Interviewer: The target is transcription elongation factor GreA from the Parcubacteria group.

Target sequence: MTKVYYLTKEGLEKVRQEYDELTLYRKEILEDVPPILEGDSLNPEFSSFQENIELLEKRIEELNYILKNYTIIKRPSKKDQDKVDIGARIVLKNESAKEEEYKIVGTLEADPFAGKISNESPLGISFIGKRVGETVSFNNGKKYKILKVQYEEA

Starting minibinder: NFLEELEEFKEEAAEELAEIDEEGDDDAYEKFEKRMKKFKKLINRYMRKAEKAFKKARGNKRARYAAKAFLIAFRFIIREINREFLTKVF

Modelled complex:
């Protein structure tokens, strides 16, 4: 129970919006649940309605915990803004001389296919603490040179 | 079906994560990355099915509740897979 979730302001807004959406949906179900929704499945390949309600409750519980245990990611002081930390947007040069861009985020917002790398993952950890101009070797043997580190003003 | 495909993905992804923990070479990481890309394709396919079912249920309150419950469950599954597997590397 000591887990703290790092979120951008945008990420916090999304968590709040999802919490509001799901709690409203739960309320609608409790007030207006048709008597025969049990065992009625629109897609026989998926879980029953009861199992889906259990997942709904689980997700609401998780969102509530996040809302009570988050910290907003903050921009470092100006003299530390050339060093990679959570919240940084980094531009890298790979071994093929191609540029890649990533953002270091908390695990809740991680989406590696969208270029958002968790600060707690092996890849994210390999960049944390490095500065512009440094080369990072990841365990798969690939090397990256850090060209730019940026933090958002707002 | 989706649940069978999901379980197969979980088993194979877990094996590939264990291989990364043991060796951690280029081949192990490439295999895992391809697995996660296959999962993204699986998700997109079933998301399209769910959206089609939701549109087809237009004007049927009962069918729309079922479709919405499915979409909520699907979002939860995606988040659990990302947390359990994808963030263990990236």
């Amino acid at each position: 129970m000591t887990k703290v979730y790092y979120l951008t302001k945008e990420g916090l807004e999304k968590v709040r919006q999802e919490y509001d959406e799901l709690t409203l949906y739960r309320k609608e179900i409790l007030e207006d649940v048709p008597p025969i929704l049990e065992g009625d499945s629109l897609n026989p390949e998926f879980s029953s309605f009861q199992e889906n309600i259990e997942l709904l409750e689980k997700r609401i519980e998780e969102l509530n915990y996040i809302l009570k245990n988050y910290t907003i990611i903050k921009r470092p002081s100006k003299k530390d803004q050339d060093k990679v930390d959570i919240g940084a947007r980094i531009v890298l040069k790979n071994e093929s001389a191609k540029e890649e861009e990533y953002k270091i985020v908390g695990t809740l917002e991680a989406d590696p296919f969208a270029g958002k790398i968790s600060n707690e993952s092996p890849l994210g950890i390999s960049f944390i603490g490095k500065r512009v101009g440094e080369t990072v070797s990841f365990n798969n043997g690939k090397k990256y040179k850090i060209l730019k580190v940026q933090y958002e003003e707002a | 079906n989706f649940l069978e495909e999901l379980e197969e993905f979980k088993e194979e992804a877990a094996e590939e994560l264990a291989e990364i923990d043991e060796e951690g070479d280029d081949d192990a990481y490439e295999k895992f990355e391809k697995r996660m890309k296959k999962f993204k394709k699986l998700i997109n396919r079933y998301m399209r099915k769910a959206e089609k079912a939701f549109k087809k249920a237009r004007g049927n309150k009962r069918a729309r509740y079922a479709a919405k419950a499915f979409l909520i469950a699907f979002r939860f599954i995606i988040r659990e897979i990302n947390r359990e597997f994808l963030t263990k590397v990236f």

Designer: Every structure and effect here comes from computed predictions, not measurements.

Interviewer: The first mutant is Tyr29Leu + Phe70Met + Phe90Arg. Binder Tyr29, in helix 2, rests on target Phe138, Asn139 and Asn140. Phe70, in helix 3, meets target Phe46, and terminal Phe90 covers target Pro112 and Leu123. What happens?

Designer: A large predicted loss, with no reliable bound arrangement. Removing aromatic rings may weaken several patches at once, but no single edit can be blamed.

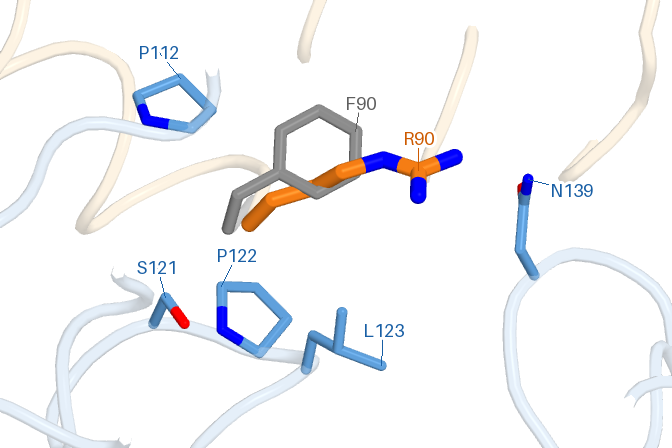
Phe90Arg near target Pro112, Ser121 and Leu123, with the old side chain gray, the new one orange and target residues blue. These views use one predicted model apiece and draw its polar contacts as dashes; the text follows the consensus of the predictions, so the two can differ.

Interviewer: And Ala69Arg + Val89Met, in helix 3? Ala69 sits against target Tyr25, Phe49 and Asn52, while Val89 pairs its backbone with target Leu123.

Designer: The pair is predicted to be severely damaging, and its placement is uncertain. Arginine may not fit alanine's space, though methionine could also contribute.

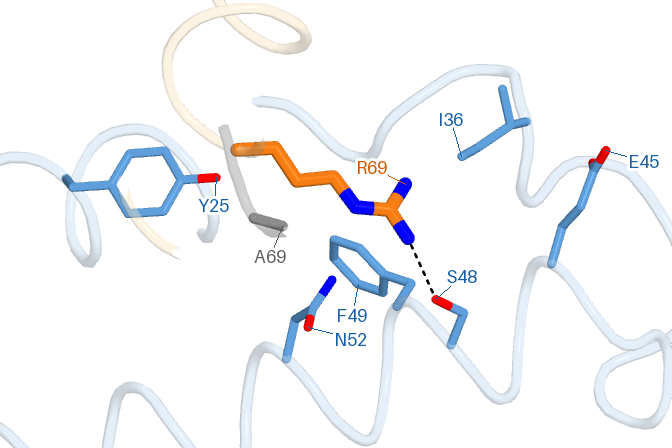
Ala69Arg beside target Tyr25, Phe49 and Asn52.

Interviewer: What about Tyr29Glu + Lys40Gly? Tyr29 covers the target's Phe138 loop region, and Lys40, also in helix 2, leans on target Phe113.

Designer: This falls far behind in silico, with no trustworthy pose. Glutamate suits an aromatic patch poorly, and glycine may loosen the helix.

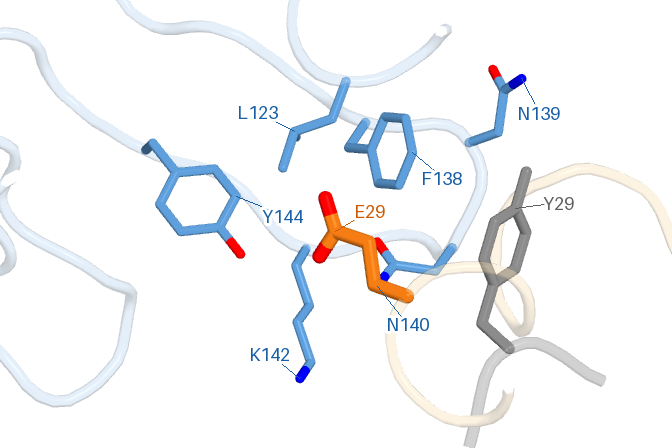
Tyr29Glu overlaid on the working design's pose, near target Phe138, Asn139 and Asn140.

Interviewer: Does Val89Leu alone matter, at that backbone pairing with target Leu123?

Designer: It is predicted to bind more weakly. The model cannot place it confidently, so contacts offer no explanation, but side-chain shape seems to matter here.

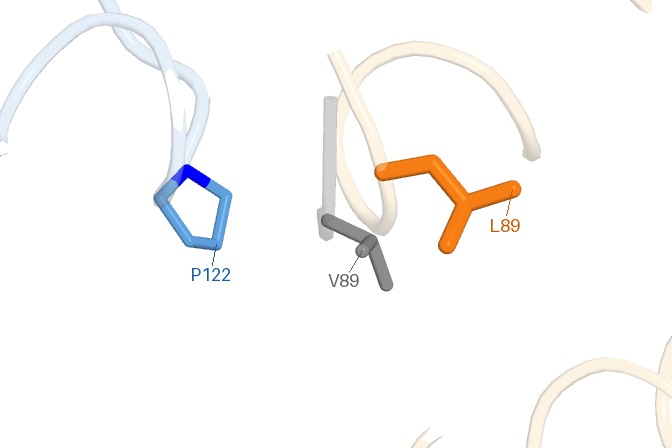
Val89Leu next to target Pro122.

Interviewer: Consider Ala53Ile + Lys68Ile + Glu80Lys. Ala53, in helix 2, grazes target Leu42. In helix 3, Lys68 lies on target Tyr25, and Glu80 is near the similarly charged target Glu62.

Designer: The prediction is a loss, again without a dependable pose. Reversing the charge at 80 might relieve repulsion, but any benefit is hidden in this combination. The starting sequence remains the working design.

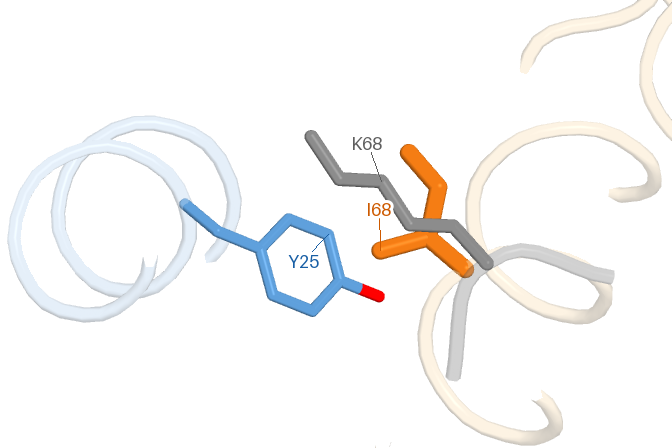
Lys68Ile beside target Tyr25.

Interviewer: How about Tyr65Leu, in helix 3? That binder tyrosine contacts target Tyr25 through packing and a backbone hydrogen bond.

Designer: It is predicted to be advantageous and becomes the working design. Leucine keeps those interactions and reaches target Ile29, suggesting that an aliphatic side chain fits this helical surface better. Elsewhere, binder Lys40 gains a salt bridge to target Asp111, while binder Lys49 loses its bridge to target Glu45.

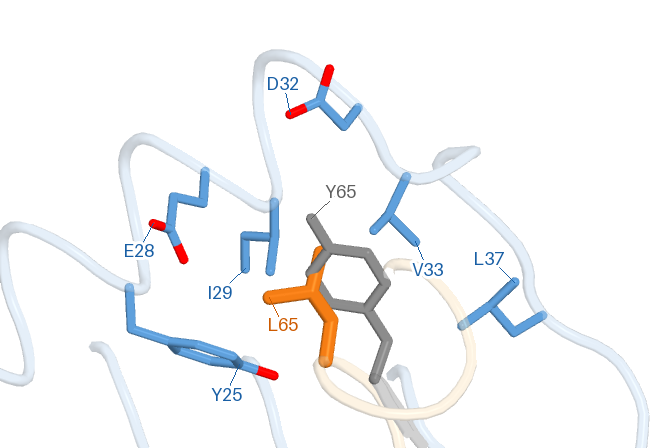
Tyr65Leu among target Tyr25, Glu28 and Ile29.

Interviewer: Next is Leu3Lys + Phe76Tyr. Leu3, in helix 1, hardly reaches target Glu45. Phe76, in helix 3, lies across target Leu55 and Lys58.

Designer: This outperforms the working design in silico, so both edits stay. Lys3 meets target Ser47 and forms a salt bridge with target Glu51, and Tyr76 adds contact with target Arg59. The Lys49 bridge returns as the Lys40 bridge goes. Charge pairing or broader packing could explain the gain.

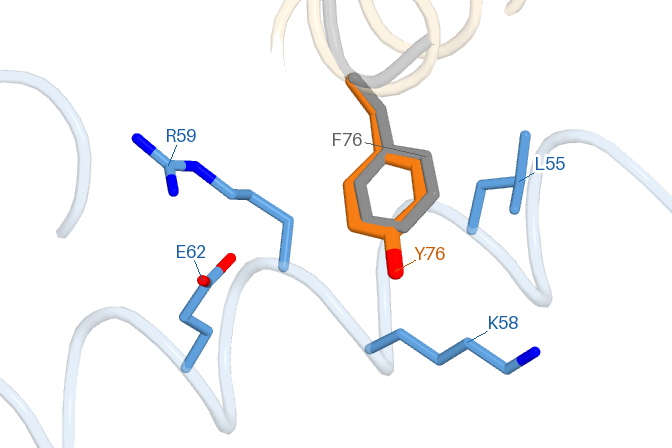
Phe76Tyr with target Leu55, Lys58 and Arg59.

Interviewer: What of Tyr29Arg + Lys68Asn + Arg79Met? Tyr29 spans target Phe138 to Asn140, and Lys68 touches target Tyr25. Arg79, in helix 3, bridges to target Glu18 but sits against the positive target Arg59.

Designer: Together they are predicted to be damaging. Arg29 holds only Asn139, Asn68 still touches Tyr25, and Met79 keeps Arg59 but gives up the bridge. Every mutant replacing Tyr29 has fared worse, which suggests its ring matters, though it is never changed alone.

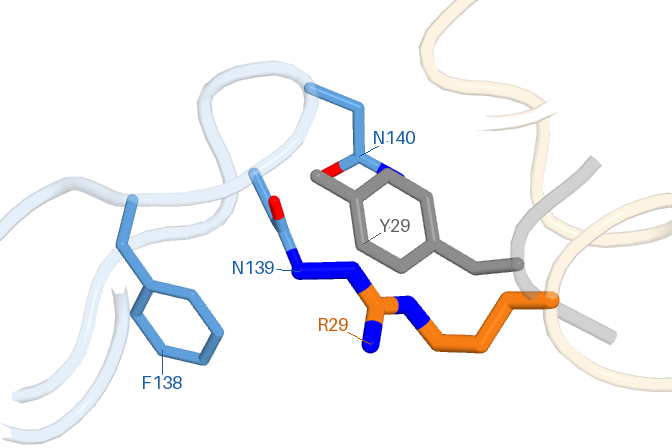
Tyr29Arg near target Phe138, Asn139 and Asn140.

Interviewer: And Leu65Gly + Val89Ile? Leu65 now covers target Tyr25, Glu28 and Ile29, while Val89 engages target Leu123 and Phe138.

Designer: Weaker binding is predicted. Ile89 preserves valine's contacts, whereas Gly65 retains only the backbone hydrogen bond. Lost packing at 65 is the likelier cause, although an effect from isoleucine remains possible.

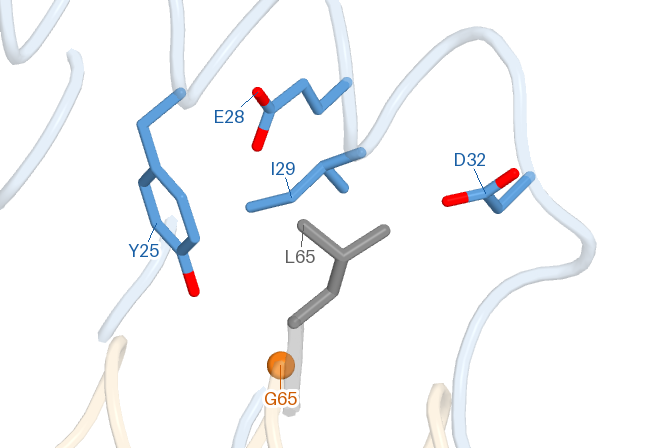
Leu65Gly facing target Tyr25, Glu28 and Ile29.

Interviewer: Take Ile72Tyr + Thr87Gln, both in helix 3. Ile72 nestles among target Leu22, Tyr25 and Leu56, and Thr87 skims target Ala110, Ser121 and Pro122.

Designer: That brings a predicted gain, and both join the working design. Tyr72 keeps the hydrophobic contacts and hydrogen-bonds to target Glu21, plausibly suiting a nonpolar patch with an acidic rim. Gln87 settles on Ala110, and binder Arg75 bridges to Glu21. The edits' shares cannot be separated.

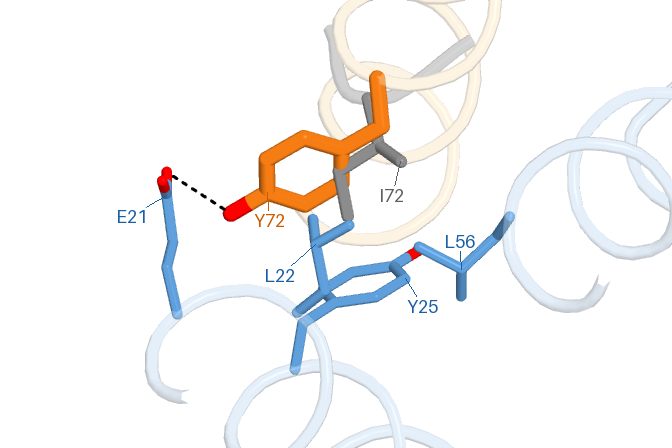
Ile72Tyr among target Glu21, Leu22, Tyr25 and Leu56.

Interviewer: What does Ala73Val do? This helix 3 alanine touches target Asn52 and Leu55.

Designer: It is predicted to be tolerated, without enough change to be kept. Valine adds target Phe46, but binder Tyr72, Tyr76 and Ile77 each shed some packing, perhaps cancelling the benefit.

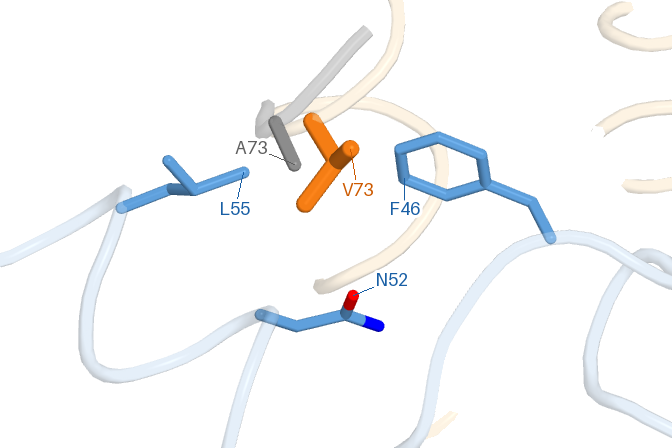
Ala73Val with target Phe46, Asn52 and Leu55.

Interviewer: And Phe90Ile? The terminal ring rests on target Pro112 and Leu123, and the backbone hydrogen-bonds to target Ser121.

Designer: The prediction is about level, so Phe90 stays. Isoleucine keeps Leu123 and Ser121 but drops Pro112, and binder Val89 loses its backbone pairing. New contacts from binder Asn82 to target Asp111, Pro112 and Phe113 may compensate.

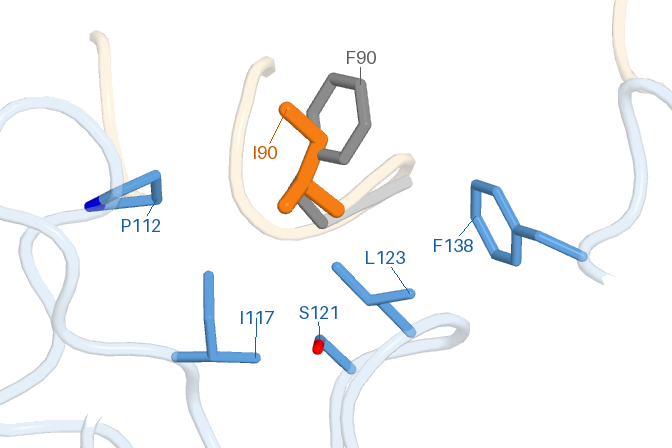
Phe90Ile near target Pro112, Ser121 and Leu123.

Interviewer: Now Ala69Gly + Ala73Val + Arg79Val. Ala69 touches target Phe49 and hydrogen-bonds to target Tyr25, Ala73 meets target Asn52 and Leu55, and Arg79 lies between target Glu18 and Arg59.

Designer: This mutant is predicted to bind more tightly and becomes the working design. Gly69 keeps the hydrogen bond, Val73 meets Asn52 and target Leu56, and Val79 only brushes Arg59. Binder Lys68 gains a bridge to target Glu28, though Tyr72 loses its hydrogen bond. Less bulk at 69 and less repulsion at 79 may let the helix reseat. Still, Val73 alone is neutral, and Met79 also removes the charge in a mutant that loses, so the credit is uncertain.

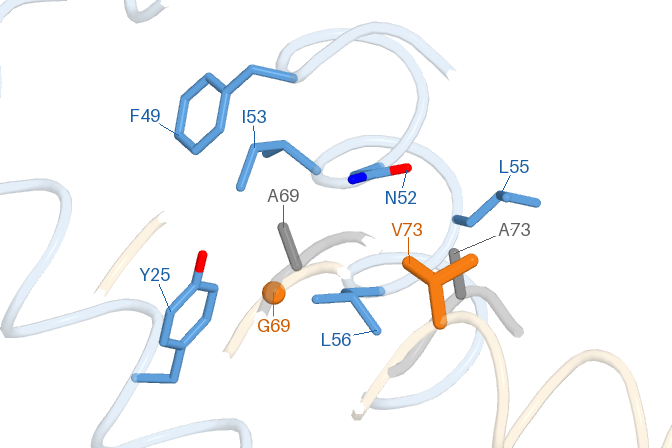
Ala69Gly and Ala73Val near target Tyr25, Phe49, Asn52 and Leu56.

Interviewer: How does Asp25Thr + Ala66Arg + Lys88Gln fare? Binder Asp25, in a loop, has no lasting partner. In helix 3, Ala66 just reaches target Tyr25, and Lys88 grazes target Pro122.

Designer: It makes little predicted difference and is not kept. Arg66 bridges to target Asp40 and lies on target Phe49, while Thr25 and Gln88 stay marginal. Binder Asp26 pairs with target Lys142, but Phe90 leaves target Phe138. Added salt bridges need not bring a net gain.

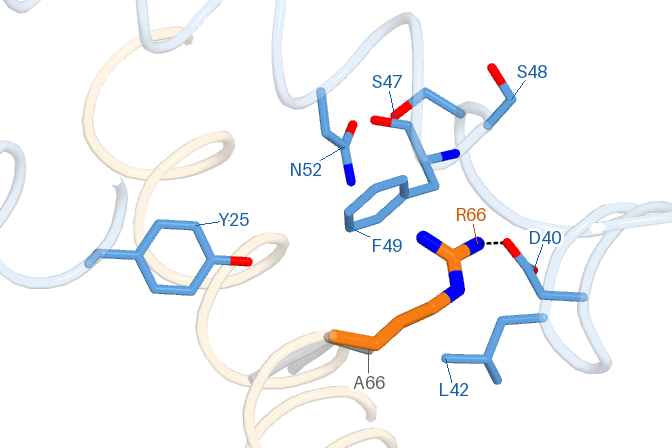
Ala66Arg near target Asp40 and Phe49.

Interviewer: And Glu7Ala, at a helix 1 position with no persistent target contact?

Designer: It is predicted to be neutral and is set aside. Alanine makes no steady contact either, which probably explains the result.

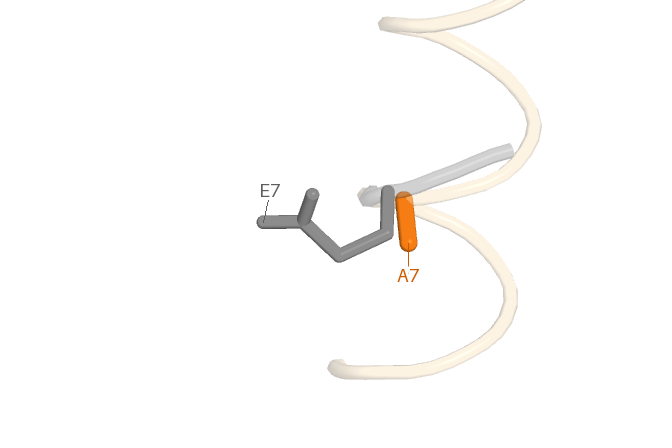
Glu7Ala, with no target residue close enough to be drawn.

Interviewer: Which design comes out best?

Designer: The one carrying Leu3Lys + Tyr65Leu + Ala69Gly + Ile72Tyr + Ala73Val + Phe76Tyr + Arg79Val + Thr87Gln. It far outperforms the start in silico, with a confidently modelled interface.

Final sequence: NFKEELEEFKEEAAEELAEIDEEGDDDAYEKFEKRMKKFKKLINRYMRKAEKAFKKARGNKRARLAAKGFLYVFRYIIVEINREFLQKVF

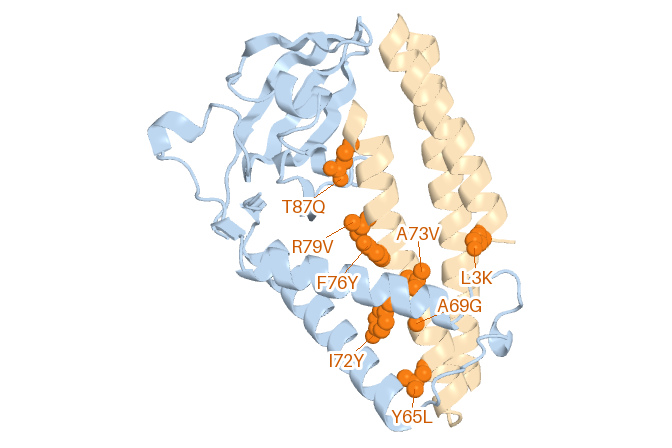
The whole final complex, with the target pale blue, the binder pale orange and side chains that differ from the start as orange spheres.

Interviewer: So what does this target want from a binder?

Designer: The predictions favor a helix laid along target Leu22, Tyr25, Ile29, Leu55 and Leu56. On the binder, that means leucine at 65, the clearest single improvement, and tyrosines at 72 and 76, with a tiny residue at 69 and small nonpolar ones at 73 and 79, all supported by combined edits. Positive binder residues at 3, 49, 61, 68, 75 and 83 complement the surrounding target acids.

A second patch, around target Pro112, Phe113, Leu123 and Phe138, favors binder Tyr29, Leu86, Val89 and a hydrophobic residue at 90, either phenylalanine or isoleucine. The predictions argue against leucine at 89 and, less directly, against replacing Tyr29, stripping the side chain from 65, or putting arginine at 69 or 90.